Ribokinase presents a binder with a mixed chemical problem. The site includes a β-strand whose backbone can take hydrogen-bond partners, nonpolar side chains on the adjoining sheet, and charged groups around them. A partner has to compensate for the water it displaces from each kind of surface.

The target sequence: MPANVRAHVIGNVAVDETISVSTMPEAGASILGREETRDLGGKGANQAVVMARTGLPTTLVAAVGEDFRAQTIRDQLAPEPVEAKLIALAGRSSDFSIIFTTPDGENAIVTTTDSAGSLTPEEAIAALDTAAAGDLMVLQGNLSQATTLGLLQEARRRGLVTAFNPSPLRPYFDAFWPLINIAFLNRGEAKSLTGSSDTAATEKLLQSGVRHVVLTLGSDGALLASRAAAIATIPAVATKAIDTTGAGDTFMAVALASAAVRGVELDTRAIGHAASASALTVSRRGTRSAFPTSSELKAILAH

The starting design, a 71-residue minibinder: GLEVQFEYNPPPDGDDDDPAARARRAAFQALFALVQSVLAEHDIDIAPEDVRELTLEIAAENLGADYDRNR

Co-folded model of the target and the binder:
Amino acid sequence: MPANVRAHVIGNVAVDETISVSTMPEAGASILGREETRDLGGKGANQAVVMARTGLPTTLVAAVGEDFRAQTIRDQLAPEPVEAKLIALAGRSSDFSIIFTTPDGENAIVTTTDSAGSLTPEEAIAALDTAAAGDLMVLQGNLSQATTLGLLQEARRRGLVTAFNPSPLRPYFDAFWPLINIAFLNRGEAKSLTGSSDTAATEKLLQSGVRHVVLTLGSDGALLASRAAAIATIPAVATKAIDTTGAGDTFMAVALASAAVRGVELDTRAIGHAASASALTVSRRGTRSAFPTSSELKAILAH
Amino acid sequence: GLEVQFEYNPPPDGDDDDPAARARRAAFQALFALVQSVLAEHDIDIAPEDVRELTLEIAAENLGADYDRNR
């Protein structure tokens, strides 16, 4: 395994506020919601934390504001093995999410973008001073169009490997695909982006310039599609799912880390490791509190 | 203006054709649309904390959730 591959996760960080809701949604019904947790969140932070817990050297680049949430974020990142490069933006508020959950594991998330949306290409690129050719750049849909495109163009210039999670969905992702090596998406994202939720979706992304497409299918497992190989289907790891929050972030982080730690291109073993890790996350409530521990990830990656 | 991001995740073993699941998904999408509509109607600075309170108020009115974290 090449000893020098690092991951650079650039994305959002947030304080997640999870509220359980007992029933939904009937007109005129009264439902009492309860706050369950307040935890570190944001797709950028989630992916970085899980990736760092595998033992892969991982940097998180994320914007924060000048408020009490910025300190909460620093405090919650401090015990994690991630190198946090938090960029404090004057006059901005740190981002937060409101997460609604139901007893059967359904959730809806509303996330603010004041800090993540205000991070500029110049600020983000300046934080990549340690990135070397062959390193991973990991992105999601939380940054602005300009910052995401600027980062992808910079990654191309430096020979970085780009991984992209097109979540949340944005209307401008078509320009990104030629610059993306690895895409991770679920059925809903695939349907919205390509019109298909199966192998046809993976083929459209490959034709757009993506080298590897990972399509997660929930309890039906996952697909790995590559230009030079037949599509592989990887079964889900059976588990009692109680909260799917962060499952996609766990899956993507572990798949990328598994391949990087082993010094190989993304393969079916990496997807199998991701499936095992995601099964742990969905069996637990919360976001960061639901993620596999470093020792659990060490055991998973040994297989 | 200030905008928010929306994500919806269906139940892990849910049937996509289940009418109750479709109704819940539509209610969350309506919540998101209402939050964005109110943000678009206000041409002035709305602090992110105001977005939180707005979201909780709309959720209480449309989903029946009553949230009182620190009151």
């Amino acid at each position: 395994m090449p000893a020098n591959v690092r991951a650079h996760v650039i994305g959002n960080v947030a304080v997640d506020e999870t509220i359980s809701v007992s029933t939904m949604p009937e007109a005129g019904a009264s439902i009492l919601g309860r706050e369950e947790t307040r935890d570190l969140g944001g797709k950028g932070a989630n992916q970085a934390v899980v990736m760092a817990r595998t033992g892969l050297p991982t940097t998180l680049v994320a914007a924060v504001g000048e408020d009490f949430r910025a300190q909460t974020i620093r405090d919650q990142l401090a015990p994690e093995p991630v190198e946090a490069k938090l960029i404090a933006l004057a006059g901005r508020s740190s981002d937060f999410s409101i997460i609604f959950t139901t007893p059967d594991g359904e959730n809806a998330i509303v996330t603010t973008t004041d800090s993540a949306g205000s991070l500029t290409p110049e600020e983000a690129i300046a934080a990549l001073d340690t990135a070397a050719a062959g390193d991973l750049m990991v992105l999601q849909g939380n940054l602005s169009q300009a910052t995401t495109l600027g980062l992808l163009q910079e990654a191309r210039r430096r020979g970085l490997v780009t991984a992209f999670n097109p979540s949340p969905l944005r209307p401008y992702f078509d320009a990104f695909w030629p610059l993306i090596n690895i895409a991770f998406l679920n059925r809903g994202e695939a349907k919205s982006l390509t019109g298909s939720s199966d192998t046809a979706a993976t083929e459209k992304l490959l034709q757009s310039g993506v080298r590897h497409v990972v399509l997660t299918l929930g309890s039906d497992g996952a697909l790995l599609a590559s230009r030079a190989a037949a599509i592989a289907t990887i079964p889900a790891v059976a588990t009692k799912a109680i909260d799917t929050t962060g499952a996609g972030d766990t899956f993507m982080a572990v798949a990328l880390a598994s391949a990087a730690v082993r010094g190989v291109e993304l393969d079916t073993r990496a997807i199998g490791h991701a499936a095992s890790a995601s099964a742990l996350t969905v069996s637990r409530r919360g976001t960061r509190s639901a993620f596999p521990t470093s020792s659990e990830l060490k055991a998973i990656l040994a297989h | 203006g200030l905008e928010v991001q929306f994500e919806y995740n269906p139940p892990p073993d849910g049937d996509d054709d289940d009418p109750a699941a479709r109704a819940r998904r539509a209610a969350f999408q309506a919540l998101f649309a209402l939050v964005q509509s109110v943000l678009a109607e206000h041409d002035i600075d709305i602090a992110p904390e105001d977005v939180r309170e707005l979201t909780l108020e709309i959720a209480a009115e449309n989903l029946g959730a009553d949230y009182d974290r620190n009151r």

All structures and binding effects here are computed, not measured. The starting binder lays a strand alongside the target's and rests two helices against the sheet. Each trial edits binder residues in the baseline, the best design so far.

If proline 10 to serine and aspartate 66 to alanine are introduced, the predicted verdict for binding is essentially no change, and the baseline stays. Both sit in loops. Pro10 grazes target Gly105, Glu106 and Thr244, whereas serine finds no lasting partner. Position 66 only brushes the target around Ile31 with either side chain. Such marginal contacts probably contribute little.

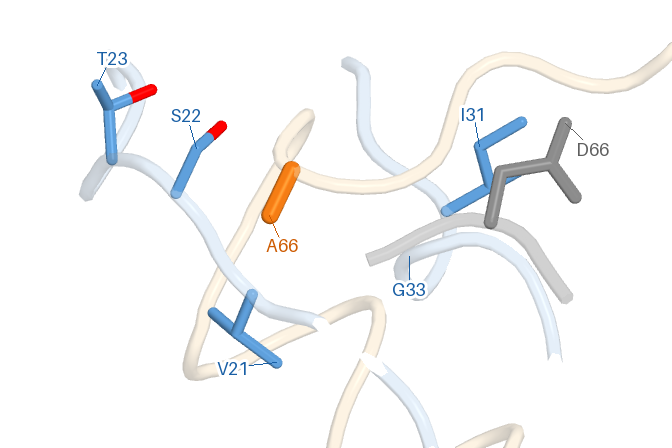
Aspartate 66 to alanine near target Thr23 and Ile31, with the old binder overlaid on the new pose, the old side chain gray, the new one orange and target residues blue. Here and below, any dashes link polar atoms that lie close in one sampled model; the text goes by what most predictions agree on, which may be fewer bonds.

It is through alanine 30 to arginine that the binder is next modified, and its predicted affinity rises sharply, giving a new baseline. Neither side chain at this first-helix position holds a contact with the target. Nearby, binder Phe28 gains packing against target Thr102 and Glu106, while binder Phe6 moves from target Ala108 to Val110. The benefit may be indirect, through the seating of the helix.

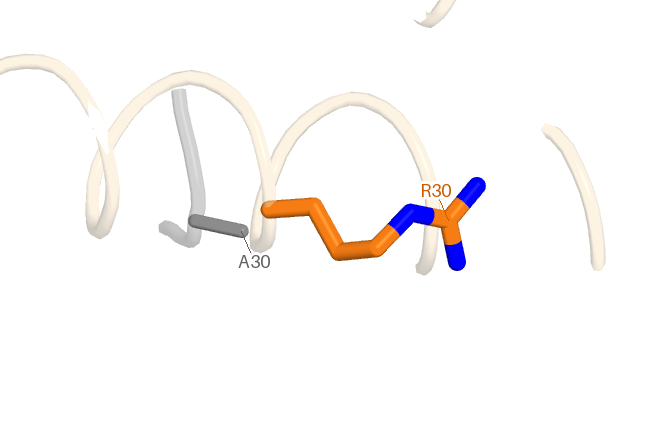
Alanine 30 to arginine, with no target residue near enough to draw.

Proline 12 to asparagine is tried; binding drops steeply, per the model, and the edit is discarded. The loop proline lies against target Gly105 and Ala241, while the variant cannot be placed reliably. In this baseline, the loop may depend on the ring's packing or stiffness.

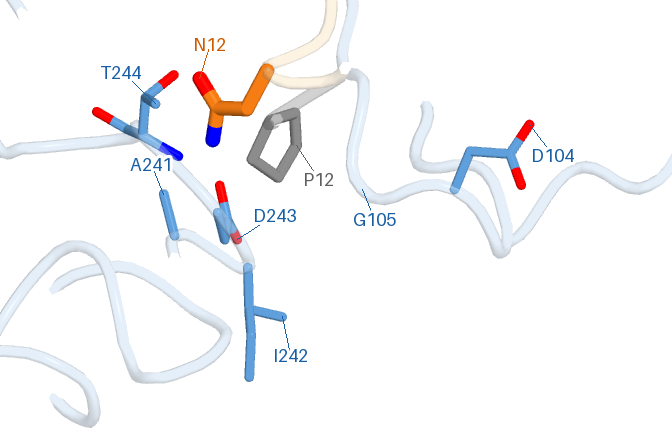
Proline 12 to asparagine, overlaid on the earlier pose near target Gly105, Ala241 and Thr244.

For alanine 47 to proline, the computed effect is strongly unfavorable for binding, and the baseline stands. Ala47, in the loop before the second helix, has no regular target partner, and the variant's placement is uncertain. The contacts do not explain the loss.

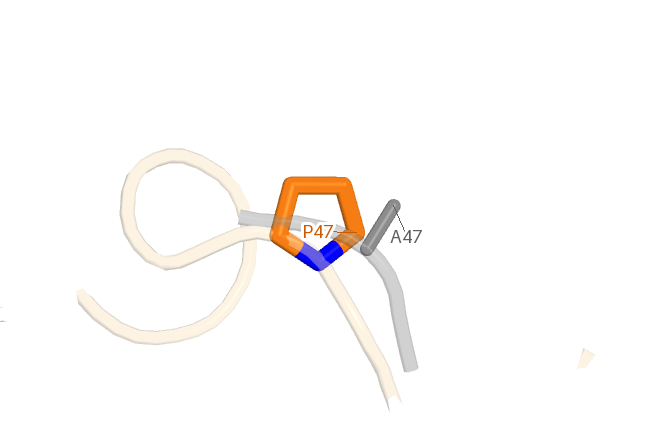
Alanine 47 to proline, overlaid on the earlier pose, with no target residue in drawing range.

It would seem that arginine 24 to phenylalanine leaves predicted affinity far lower, so arginine stays. From the first helix, it forms salt bridges with target Asp104 and Glu106. The variant has no dependable binding mode, plausibly because a neutral ring cannot complement those carboxylates.

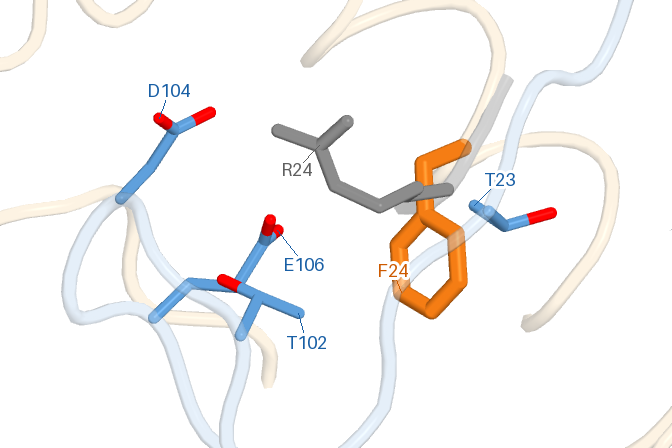
Arginine 24 to phenylalanine, overlaid on the earlier pose beside target Asp104 and Glu106.

Consider alanine 23 to leucine. Relative to the baseline, modelled affinity is greatly lowered, and the edit is dropped. Ala23, in the first helix, stands clear of the target, and leucine only grazes target Met24. However, binder Phe6 loses target Val110, and binder Phe32 loses target Ala108 and Val110. The added bulk may disturb aromatic packing from a distance.

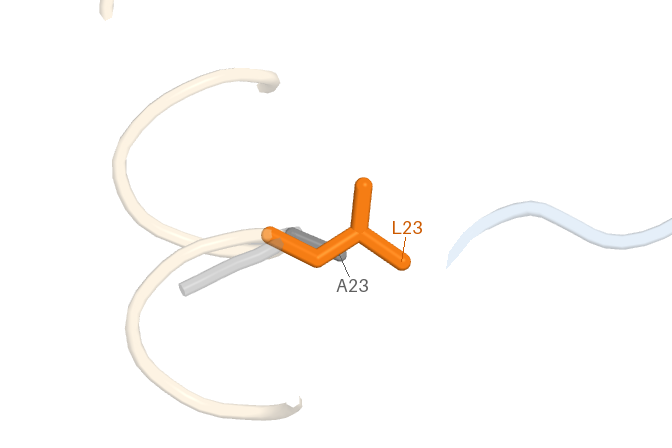
Alanine 23 to leucine, with the old binder overlaid on the new pose and no target residue near enough to draw.

If valine 4 to leucine is introduced, the predicted verdict is severe impairment, and valine is retained. Either strand residue rests on target Val110 and Thr112, but in the variant binder Phe28 parts from target Thr102 and Glu106. Valine's β-branched shape favors strands, and the longer leucine may fit less well.

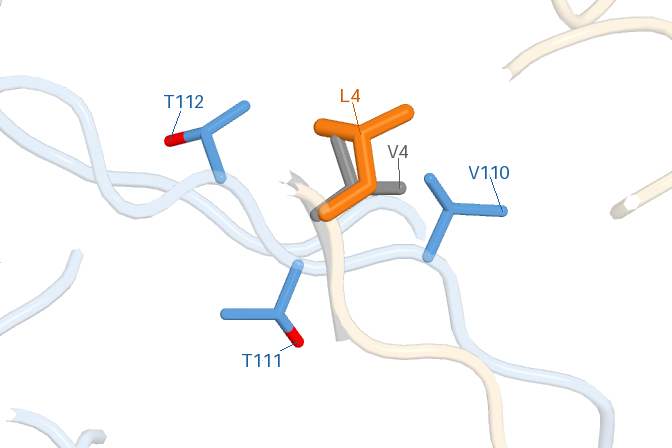
Valine 4 to leucine beside target Val110, Thr111 and Thr112.

Through phenylalanine 6 to methionine, proline 11 to isoleucine and isoleucine 58 to tryptophan, the binder's expected affinity falls steeply, and none is kept. In the baseline, strand residue Phe6 meets target Val110, loop residue Pro11 meets target Asp104 and Glu106, and Ile58 in the second helix has no stable target contact. The variant cannot be positioned with confidence, and the edits' effects cannot be separated.

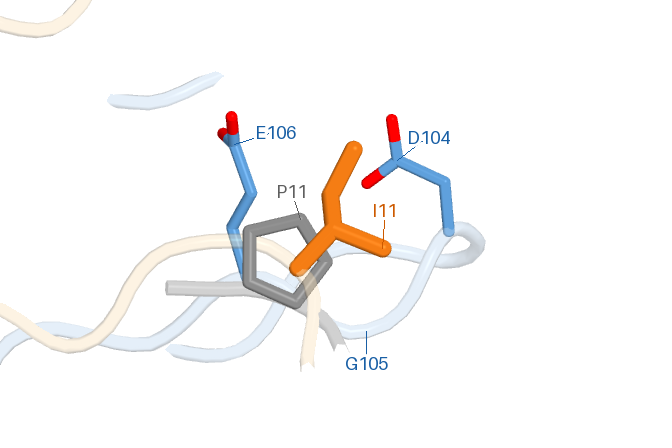
Proline 11 to isoleucine near target Asp104, Gly105 and Glu106.

Proline 11 to isoleucine, proline 12 to asparagine and isoleucine 44 to glycine are tried together; binding rises, per the model, and all three loop edits enter the baseline. The binder shifts on the target. Ile11 keeps proline's contact with target Glu106 but not Asp104, and Asn12 trades packing on target Gly105 and Ala241 for a hydrogen bond to target Ser219. Position 44 remains off the interface, and binder Glu3 loses its salt bridge to target Arg170. Since Asn12 alone fares badly, context appears to matter, and no single edit can take the credit.

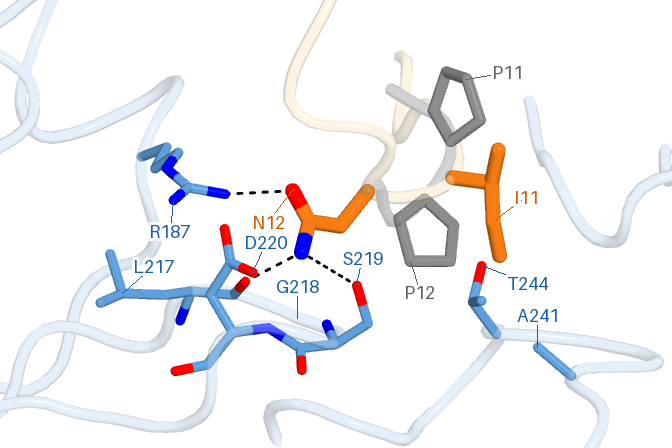
Proline 12 to asparagine and proline 11 to isoleucine near target Arg187, Ser219 and Ala241, with the old binder overlaid on the new pose.

For tyrosine 8 to glutamate with phenylalanine 28 to leucine, the computed effect is strongly unfavorable, and both are rejected. Tyr8, on the strand, hydrogen-bonds to target Glu106, which would tend to repel a glutamate; Glu8 merely skims target Asn107 and Ala108. Leu28 keeps target Phe100 and Ala108 but loses Thr102. The pose moves, and binder Arg25 replaces Arg24 in pairing with target Glu106. Either edit could be responsible.

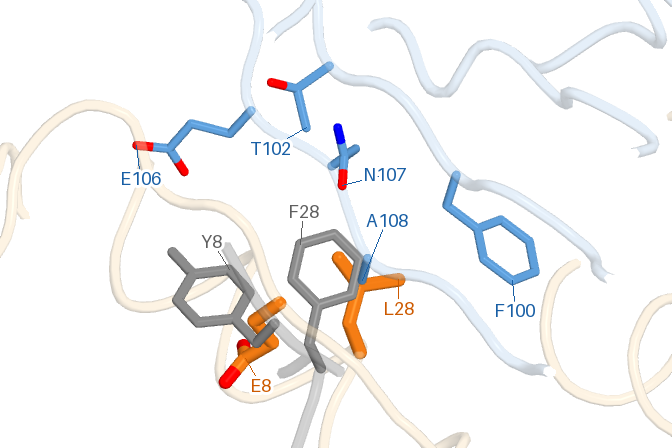
Phenylalanine 28 to leucine and tyrosine 8 to glutamate beside target Phe100, Thr102, Glu106 and Ala108.

It would seem that leucine 2 to asparagine with leucine 56 to methionine leaves predicted affinity much lower, so the baseline holds. Leu2, just before the strand, covers target Thr112 and Asp114, contacts the polar asparagine gives up. In the second helix, Met56 keeps target Ile19 and exchanges Ile98 for Phe100. Lost packing at position 2 is a plausible cause, though not an isolated one.

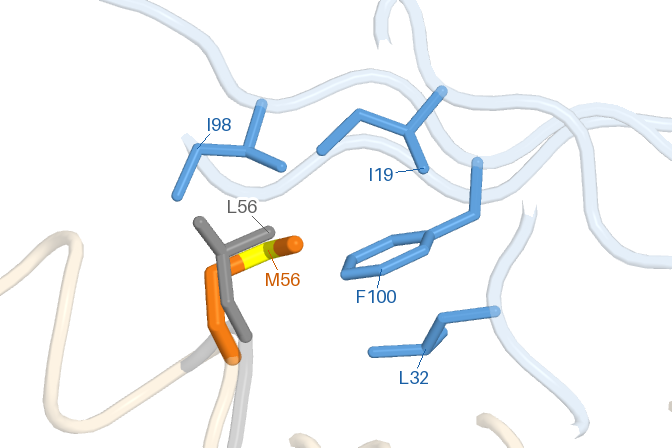
Leucine 56 to methionine among target Ile19, Leu32, Ile98 and Phe100.

Consider phenylalanine 28 to threonine, arginine 52 to leucine and leucine 56 to methionine. Modelled affinity is greatly lowered, and the set is discarded. Arg52, in the second helix, pairs with target Glu17 while lying across target Phe96 and Ile98. Leucine cannot supply that charge, and threonine offers much less surface than Phe28 does to target Phe100, Thr102 and Ala108. These losses may matter, but the variant yields no trustworthy pose to inspect.

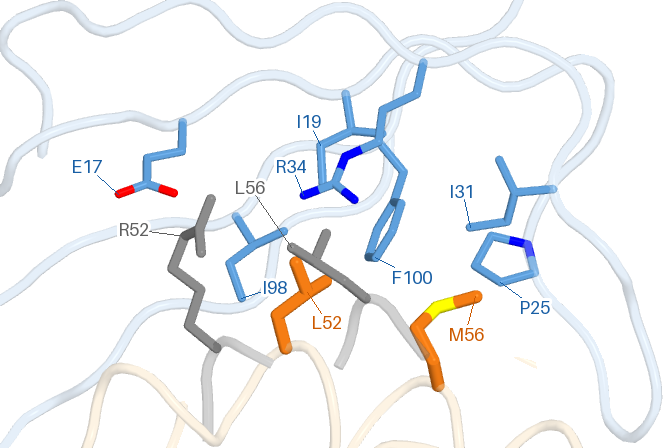
Arginine 52 to leucine and leucine 56 to methionine near target Glu17, Ile19, Ile98 and Phe100.

If asparagine 12 to glutamine, leucine 31 to isoleucine and leucine 56 to phenylalanine are introduced, the predicted verdict is impairment, and the baseline remains. Gln12 loses the hydrogen bond to target Ser219, and Ile31, in the first helix, loses target Phe100. Phe56 adds target Leu32 to its contacts with Ile19 and Ile98, apparently without offsetting the losses.

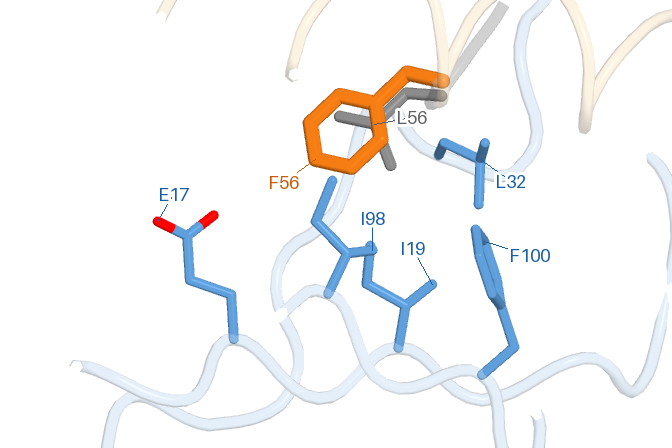
Leucine 56 to phenylalanine among target Ile19, Leu32 and Ile98.

Through glutamate 3 to tyrosine, glutamate 7 to methionine and phenylalanine 32 to valine, expected affinity falls sharply, and none is adopted. In the baseline, Glu3 and Glu7 pair their backbones with target Thr113 and Ile109, Glu7 forms a salt bridge with target Lys43, and Phe32 covers target Ala108 and Val110. The variant's placement is unreliable; lost charge pairing and reduced nonpolar cover could both contribute.

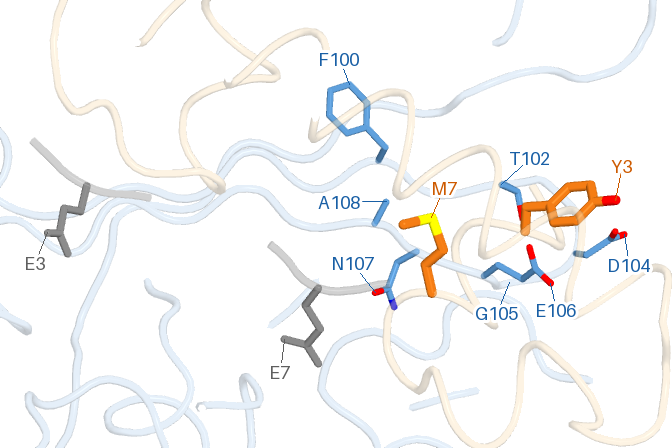
Glutamate 7 to methionine and glutamate 3 to tyrosine, overlaid on the earlier pose, with target Phe100, Glu106, Asn107 and Ala108.

Phenylalanine 6 to glutamate and isoleucine 11 to leucine are tried; binding drops heavily, per the model, and both are set aside. Phe6 rests on target Val110 and Ile11 on target Glu106, while the variant settles into no convincing arrangement. A carboxylate beside valine would be costly to desolvate, although the loop edit may share the blame.

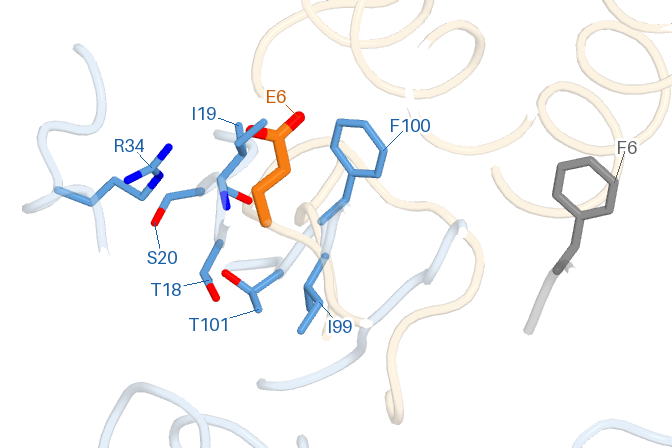
Phenylalanine 6 to glutamate, overlaid on the earlier pose, with target Ile19, Arg34 and Phe100.

For alanine 33 to aspartate, the computed effect is about neutral, leaving the baseline unchanged. Neither residue at this first-helix position engages the target, which may be why the charge is tolerated. Binder Arg24 gains packing against target Glu106 as binder Phe28 loses target Phe100.

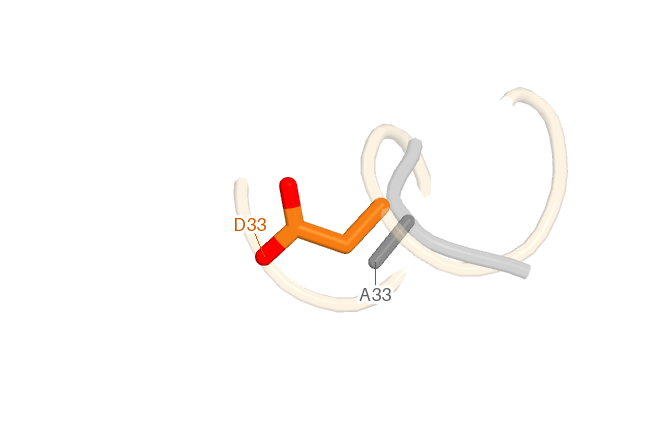
Alanine 33 to aspartate, with no target residue close enough to show.

It would seem that alanine 47 to proline with valine 51 to leucine leaves predicted affinity higher, and the pair is carried forward. Position 47 stays off the target, and Leu51, in the second helix, just reaches target Thr112, where valine has no steady contact. So light a touch hardly explains the gain. Pro47 alone is harmful in an earlier baseline, so its effect may depend on Leu51 or the intervening loop edits.

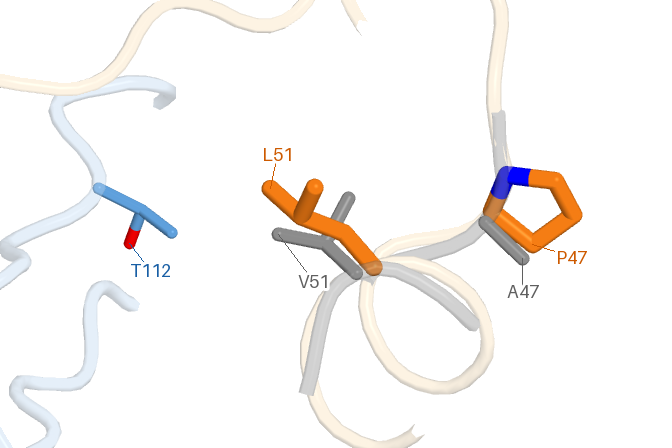
Valine 51 to leucine and alanine 47 to proline, with target Thr112.

This design is the best overall and is predicted to bind far better than the start. It carries Ile11, Asn12, Arg30, Gly44, Pro47 and Leu51, and its interface is modelled with confidence.

The final sequence: GLEVQFEYNPINDGDDDDPAARARRAAFQRLFALVQSVLAEHDGDIPPEDLRELTLEIAAENLGADYDRNR

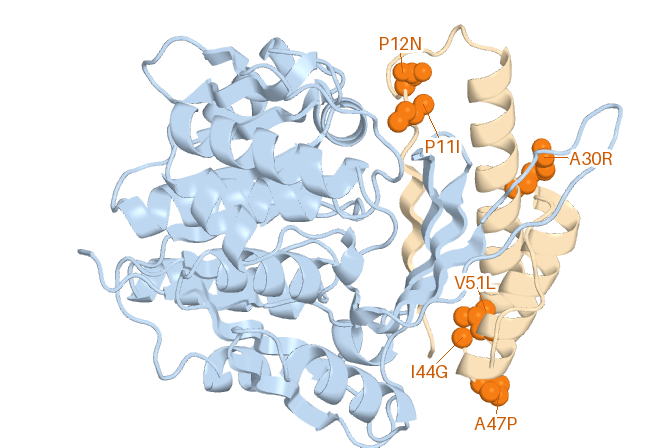
The whole final complex, with the target pale blue, the binder pale orange and side chains that differ from the start as orange spheres.

The predictions favor a binder strand paired with the target backbone at Asn107, Ile109, Thr111 and Thr113. Along it, they favor compact Val4 and aromatic Phe6 over target Val110, acidic Glu7 beside target Lys43, and a hydrogen-bond donor, Tyr8, facing target Glu106. From the helices, binder Arg24 answers target Asp104 and Glu106, and binder Arg52 answers target Glu17. Large nonpolar side chains at binder positions 28, 31, 32 and 56 cover target Ile19, Ile98, Phe100, Ala108 and Val110. Of these preferences, only Val4 and Arg24 are tested by single edits.

The predictions disfavor removing those charge partners, shrinking the aromatic side chains, putting polar groups at binder positions 2 or 6, and enlarging positions 4 or 23 to leucine. The favored edits lie at the rim of the interface or away from it, where an edit's worth can depend on the others that accompany it.